# Side-chain swaps in a nanobody against a SinR-like protein

Target, the SinR-like protein from Allomuricauda: MGSFLISYDLYVPIRNHQLLVEEIQRIGNCRQCLDSLWVVKSNETCGLIKERLTKHIDRDDKLLVVGLKPHWAVHNLSKDCTDWLSKKI

Starting nanobody, numbered sequentially rather than by an antibody scheme: QVQLVESGGGLVQAGGSLRLSCAASGSTISDLPNGWYRQAPGKERELVAAISARRDSTYYADSVKGRFTISRDNAKNTVYLQMNSLKPEDTAVYYCAARDLRSNEMYWGQGTQVTVSS

Co-folded model of the target and the binder:
């Protein structure tokens, strides 16, 4: 079980954000920590996660998937996100 | 709670111009992606122009490219749609919208009628 950061920059976020969020939530236990940034637990690789997500975004959208060590620090994130990180990462 | 109020609709002859305004309250307009949708009678609501949060990235539907321009005035907390070279097929109710990226909810204005006579 690995921990991953997912970050994106959508060309048409008003239309496309919903479909991407739905797929992120299907990957595994996850939490949105910034408007376009999620942390997720998964047994998949970065490559497979990326493949799943790119099926639901536009060709010109930007997507980054990064594996995480259990090493983090935060400033001014929501309690919901910070509590989740403390429990899962 | 985000509230959006459109204005600037009306009747115009083909080839004419209109400028729609969308004033926001309850949130800073630059913090949310905004868009203009339109709905003609008997048709589904469609996105015609969009502007991303905090960036100048814009999107236009093919049917309006080169004729419509979306812009944002952060000082007035307002989004605009400049519509030039209007055609009868642009006739629709135009809705301002914003999406909250944290709740993933859409907020809609009441709509403003645009009618383009031939």
């Amino acid at each position: 079980m690995g921990s991953f950061l997912i970050s994106y920059d959508l060309y048409v976020p008003i239309r496309n954000h919903q479909l991407l969020v739905e797929e992120i939530q299907r990957i595994g236990n996850c939490r949105q920590c910034l408007d376009s940034l999620w942390v997720v637990k998964s047994n998949e690789t970065c490559g497979l996660i990326k493949e799943r997500l790119t099926k639901h975004i536009d060709r010109d959208d930007k997507l980054l998937v990064v594996g995480l060590k259990p090493h983090w620090a935060v400033h001014n994130l929501s309690k919901d996100c910070t509590d989740w990180l403390s429990k899962k990462i | 709670q985000v509230q959006l109020v459109e204005s600037g609709g009306g009747l115009v002859q083909a080839g004419g111009s209109l400028r729609l305004s969308c004033a926001a309250s309850g949130s800073t307009i630059s913090d949310l992606p905004n868009g203009w949708y339109r709905q003609a009678p008997g048709k589904e609501r469609e996105l015609v122009a969009a502007i991303s949060a905090r960036r100048d990235s814009t999107y236009y539907a093919d049917s309006v490219k080169g004729r419509f321009t979306i812009s944002r005035d952060n000082a007035k907390n307002t989004v605009y749609l400049q519509m030039n070279s209007l055609k009868p097929e642009d006739t629709a109710v135009y809705y301002c919208a914003a999406r909250d990226l944290r709740s993933n909810e859409m907020y809609w204005g009441q709509g403003t009628q645009v009618t383009v006579s031939s």

All structures and binding effects described here were computed, not measured.

1. The first variant combined R99Y and L101S in the binder's CDR3. R99 had touched target I14 and hydrogen-bonded to its backbone, while L101 lay against target H17 and D35 and made a backbone hydrogen bond to Q32. Under these swaps, predicted affinity moved downward. No reliable pose emerged; serine may have been too small to replace leucine, but neither swap was isolated.

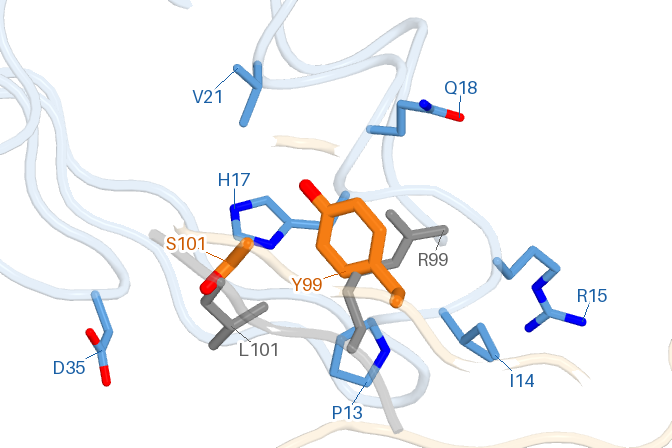
R99Y and L101S near target I14, H17 and D35, with old side chains gray, new ones orange and target residues blue. In every panel, a dashed line is a polar contact in that particular model; the text follows the consensus of the predictions, so the two can differ.

2. G35P replaced a CDR1 glycine that grazed target I14. In the prediction, it hurt binding badly relative to the starting design. The binder could not be placed with confidence, perhaps because proline's rigid ring distorted the local backbone.

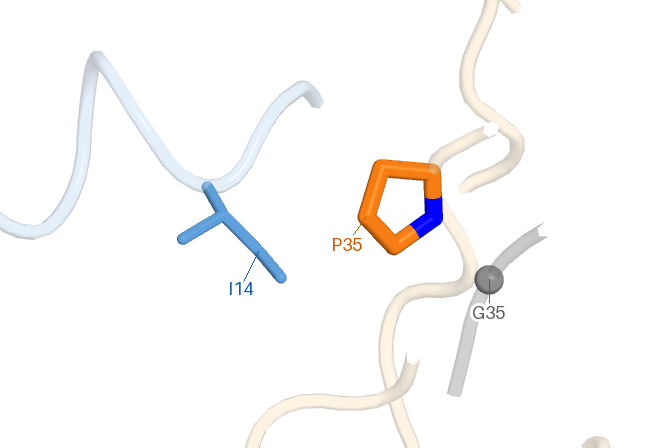
G35P beside target I14.

3. G35P was next paired with R99S, changing two binder residues that had met target I14. Predicted binding went down sharply, and the starting sequence remained the working design. Again there was no dependable pose. Proline alone had been very damaging, so little could be learned about serine.

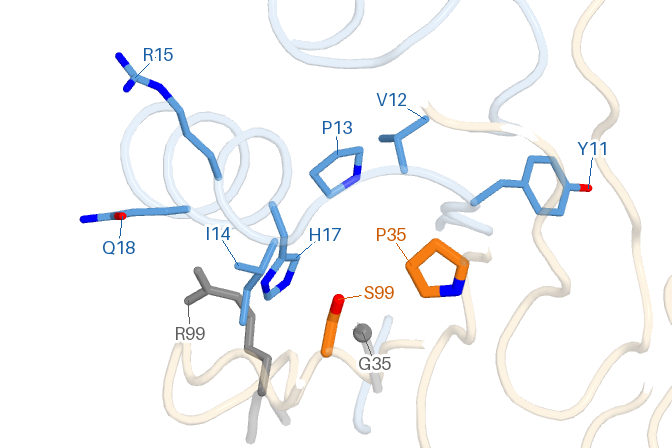
R99S and G35P near target P13, I14 and H17.

4. S57N changed a CDR2 serine with no steady contact, and R99Y replaced the arginine bonded to the backbone of target I14. When the pair was modeled, the complex was stabilized, and this became the working design. N57 rested on target Y11 and hydrogen-bonded to its backbone. Y99 spread across target I14, H17 and Q18 and hydrogen-bonded to H17. Binder Y59 and N104 also gained contacts, while P33 and L47 left target I14 and T58 lost its bond to target Y11. Both new side chains combined packing with polar bonding, so either could have helped.

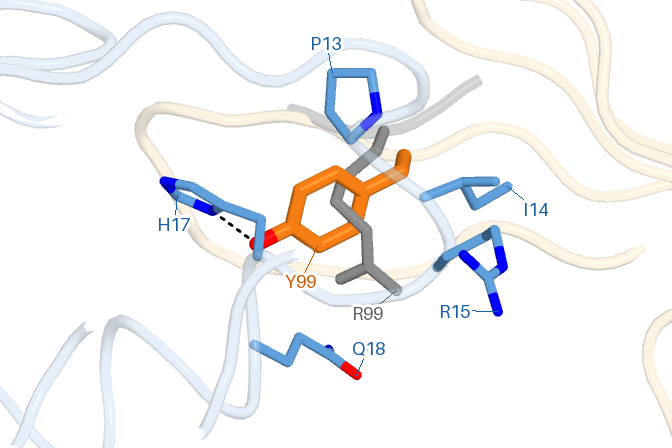
R99Y among target I14, H17 and Q18.

5. A50L enlarged a CDR2 alanine that only brushed target V12 and I14. So edited, the binder was predicted to bind far less strongly. No credible pose was found, suggesting that there was too little room for leucine.

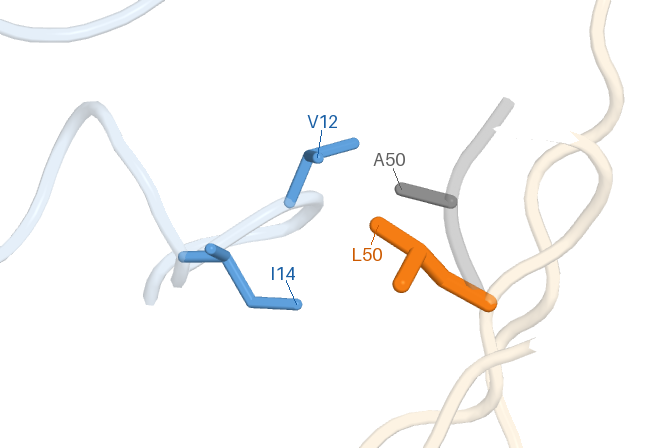
A50L beside target V12 and I14.

6. P33D replaced a CDR1 proline resting on target P13, and A53F replaced a CDR2 alanine with no lasting contact. The variant was expected to bind about as tightly as the working design, and was not kept. D33 still touched target P13, and F53 found no steady partner. Binder L101 gained target P13 while R102 lost contacts with target Q32 and L34, changes that may have offset each other.

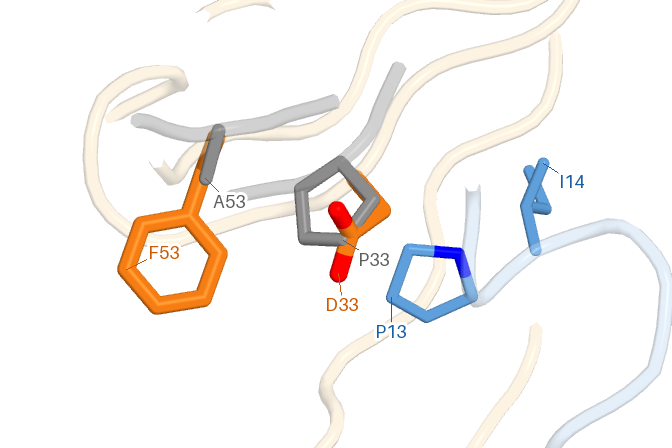
P33D and A53F with target P13 and I14.

7. Y59E replaced a CDR2 ring lying on target V12 and R15, and R102A removed a CDR3 arginine that touched target L34 and D35 and bonded to the Q32 backbone. Under these swaps, computed affinity fell steeply. The pose was uncertain. Glutamate might seem a natural partner for target R15, but it probably could not replace the ring's broad packing surface.

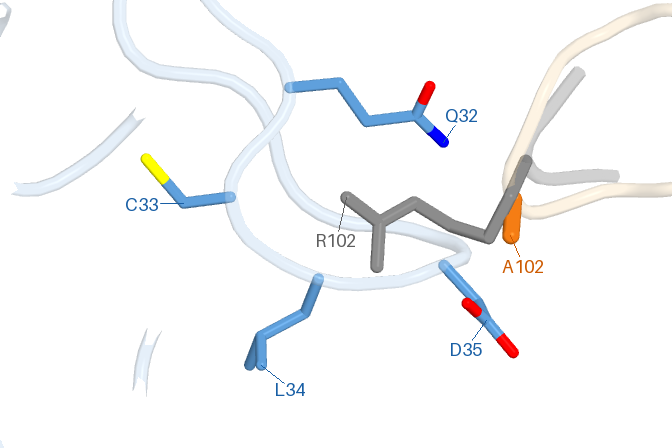
R102A near target Q32, L34 and D35.

8. L101I, R102A and N104I were made together in CDR3. On the target, L101 had contacted H17, Q32 and D35; R102 had met Q32, L34 and D35; and N104 had touched V21 and hydrogen-bonded to H17 and Q18. The trio helped predicted binding and was carried forward. I101 kept leucine's contacts and added target P13, A102 made only glancing contact, and I104 settled against target V21 and W38. Added nonpolar packing plausibly outweighed the lost hydrogen bonds, though no single swap could be credited. Since R102A was tolerated here, Y59E became the likelier culprit in variant 7.

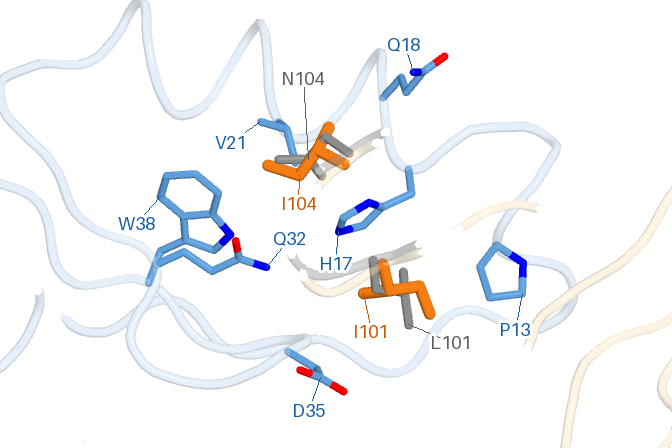
L101I and N104I with target P13, H17, V21 and W38.

9. Y59Q exchanged the tyrosine lying on target V12 and R15 for a flexible amide. Predicted binding went down. Q59 kept both neighbors and even hydrogen-bonded to R15, which suggested that a flat, rigid ring was worth more here than an extra polar bond.

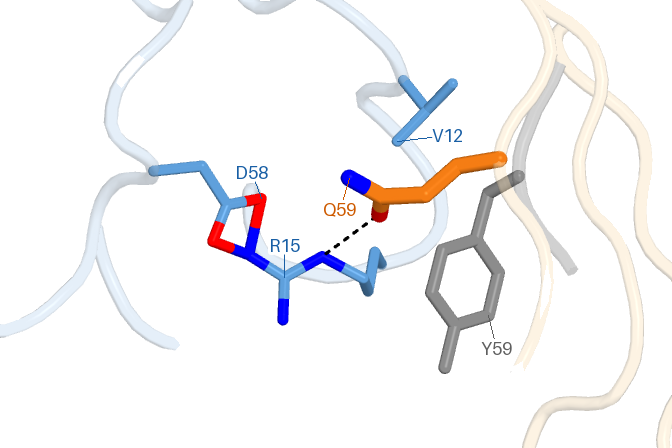
Y59Q with target V12, R15 and D58.

10. Y99L removed the tyrosine that covered target I14, H17 and Q18 and hydrogen-bonded to H17. When it was modeled, the complex was greatly destabilized. L99 touched target P13, I14 and H17, but lacked the hydrogen bond and the Q18 contact. Nonpolar bulk alone apparently could not stand in for tyrosine's ring and hydroxyl.

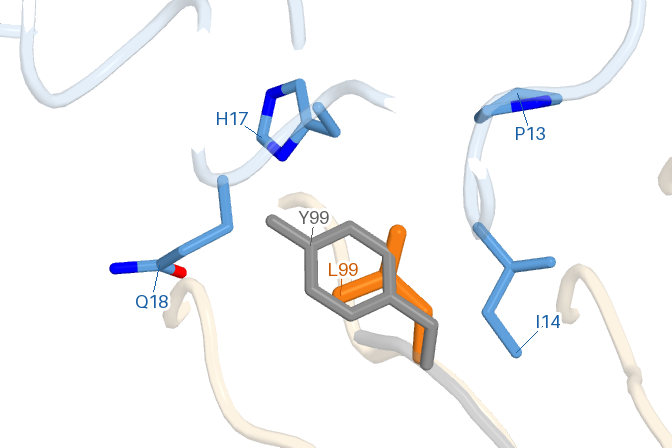
Y99L among target P13, I14, H17 and Q18.

11. N57D, Y59F and I101V were all conservative swaps. On the target, N57 had bonded to the Y11 backbone, Y59 had covered V12 and R15, and I101 had contacted P13, H17, Q32 and D35. The edited binder was predicted to bind less strongly. D57 lost the hydrogen bond, F59 kept its packing, and V101 no longer reached target P13. Aspartate lacks asparagine's side-chain donor and valine is a carbon shorter, so either might have outweighed the new contacts between binder Y37 and target I14.

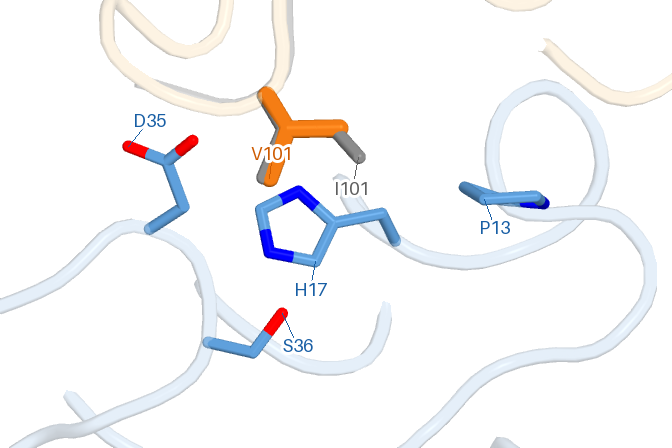
I101V near target P13, H17 and D35.

12. I101F put an aromatic ring where isoleucine had nestled against target P13, H17 and D35. This variant was expected to bind much more weakly than the working design. F101 kept the same partners, including the backbone bond to target Q32, so the contacts did not explain the loss. The ring may simply have fitted poorly.

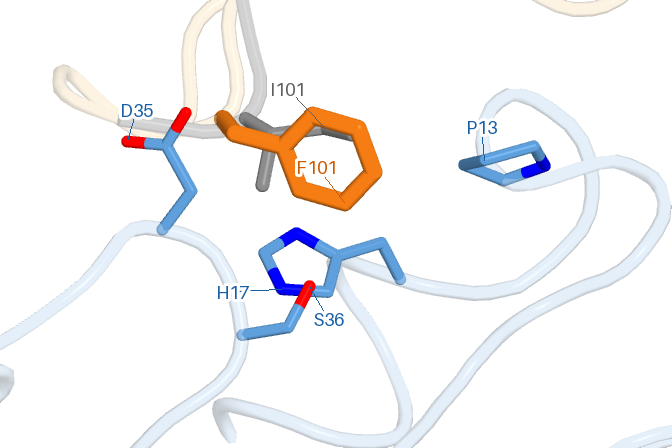
I101F near target P13, H17 and D35.

13. N57F replaced the asparagine that both touched target Y11 and bonded to its backbone. Under this swap, predicted affinity moved downward. F57 still leaned on Y11 but made no hydrogen bond. As with aspartate in variant 11, the missing amide was a likely cause.

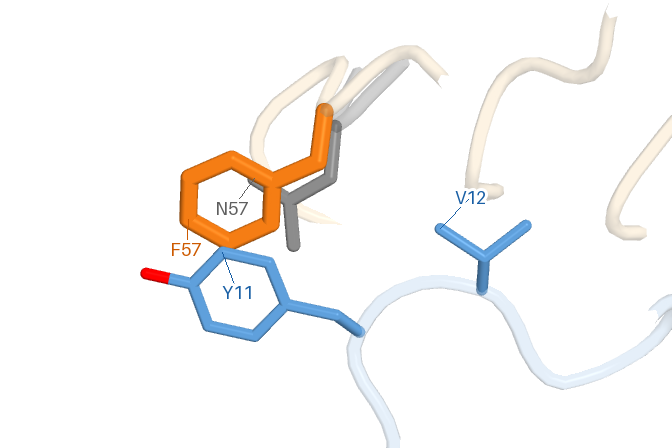
N57F beside target Y11 and V12.

14. P33D, now on its own, replaced the proline against target P13. It helped binding in the prediction and joined the working design. D33 stayed on P13, and binder I104 additionally reached target Q32. No salt bridge appeared, so the benefit may have come from a small shift in how the binder sat. The neutral result of variant 6 could have reflected A53F or the earlier CDR3.

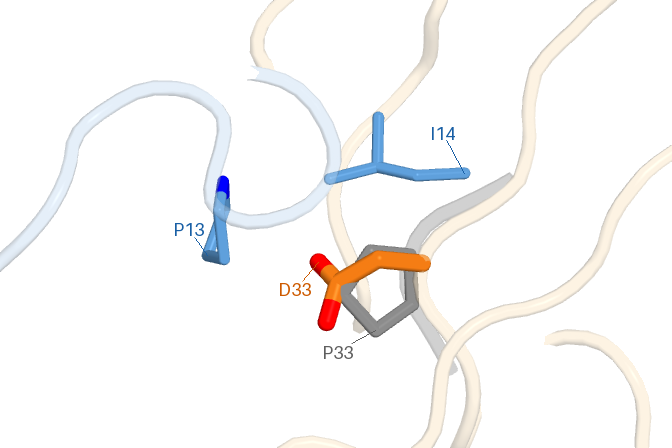
P33D beside target P13 and I14.

15. D33G, Y59W and I101V came together. On the target, D33 had touched P13, Y59 had covered V12 and R15, and I101 had lain against P13, H17 and D35. Computed binding went down. G33 left P13 and only skimmed target I14, and binder I104 lost target Q32. W59 and V101 kept their predecessors' contacts, making glycine a plausible but unproven cause.

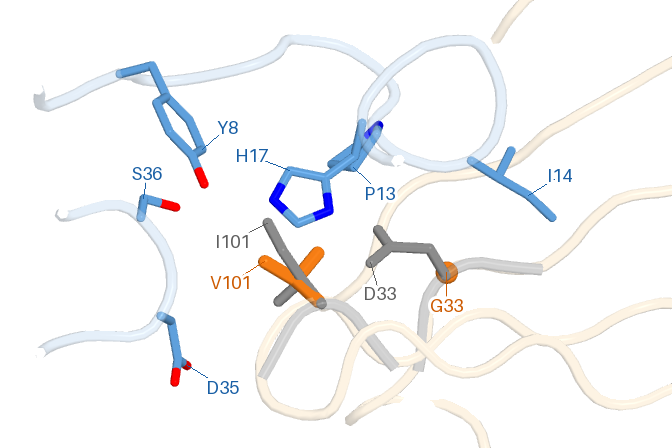
I101V and D33G with target P13, I14, H17 and D35.

16. M106F replaced a CDR3 methionine lying on target I14. The modeled complex was essentially unaffected, and methionine stayed. F106 touched target I14 and Q18, but binder Y99 lost Q18 and I104 lost target Q32. The ring seemed to redistribute packing without improving it.

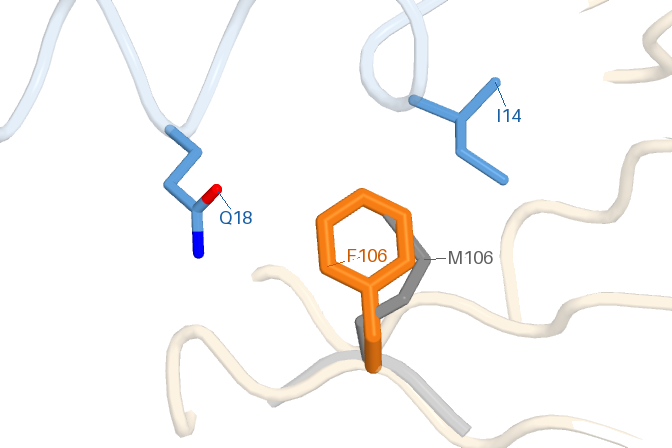
M106F beside target I14 and Q18.

17. N57K and Y99V replaced the binder residues hydrogen-bonded to target Y11 and H17, respectively. With these swaps, the binder was predicted to hold the target far less strongly. K57 traded Y11 for a salt bridge with target D9, and V99 touched only target I14. Binder I101 slipped off target P13 and H17, although some packing appeared elsewhere. Given variant 10, losing the tyrosine probably accounted for much of the drop.

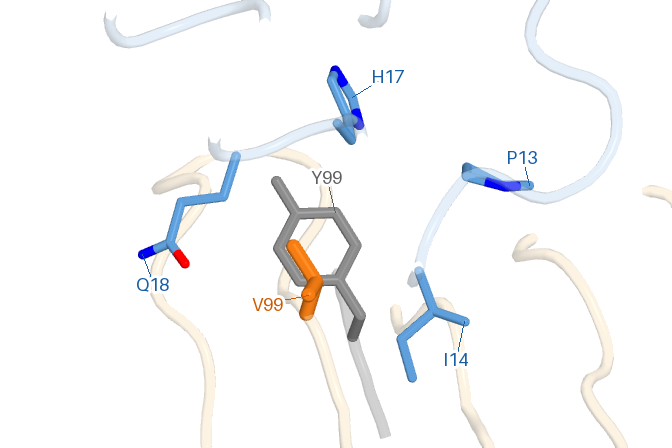
Y99V among target P13, I14, H17 and Q18.

The best design was variant 14, carrying P33D, S57N, R99Y, L101I, R102A and N104I: QVQLVESGGGLVQAGGSLRLSCAASGSTISDLDNGWYRQAPGKERELVAAISARRDNTYYADSVKGRFTISRDNAKNTVYLQMNSLKPEDTAVYYCAAYDIASIEMYWGQGTQVTVSS

It had a confidently modeled interface and was predicted to bind far better than the starting nanobody.

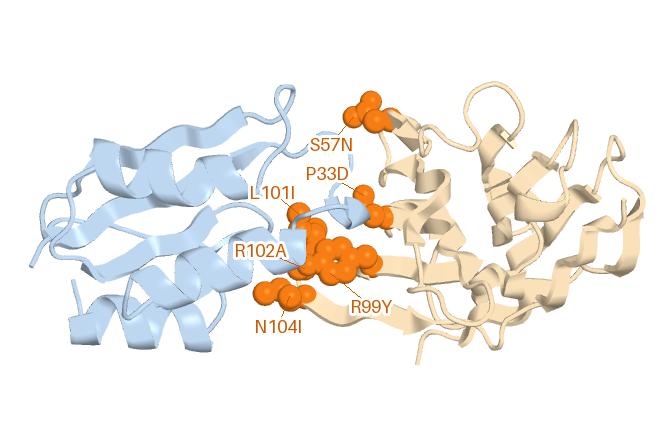
The whole final complex, with the target pale blue, the binder pale orange and side chains that differ from the start as orange spheres.

Overall, the predictions favored close packing supported by a few well-placed hydrogen bonds. In CDR3, they favored tyrosine at 99 to span target I14, H17 and Q18 and bond to H17. They also favored, as a set, isoleucine at 101 against target P13, H17 and D35, alanine at 102, and isoleucine at 104 against target V21 and W38. In CDR2, they preferred asparagine at 57 for the target Y11 backbone and tyrosine at 59 over target V12 and R15. Aspartate at 33 helped alongside the final CDR3, and either methionine or phenylalanine at 106 covered target I14. Binder R55 kept its salt bridge with target D9, and binder L47 stayed against target R15, but neither was varied.

The predictions argued against proline at binder position 35, a bulky residue such as leucine at 50, phenylalanine at 101, and giving up the amide at 57 or the rings at 59 and 99, even in variants that gained a hydrogen bond or salt bridge in return.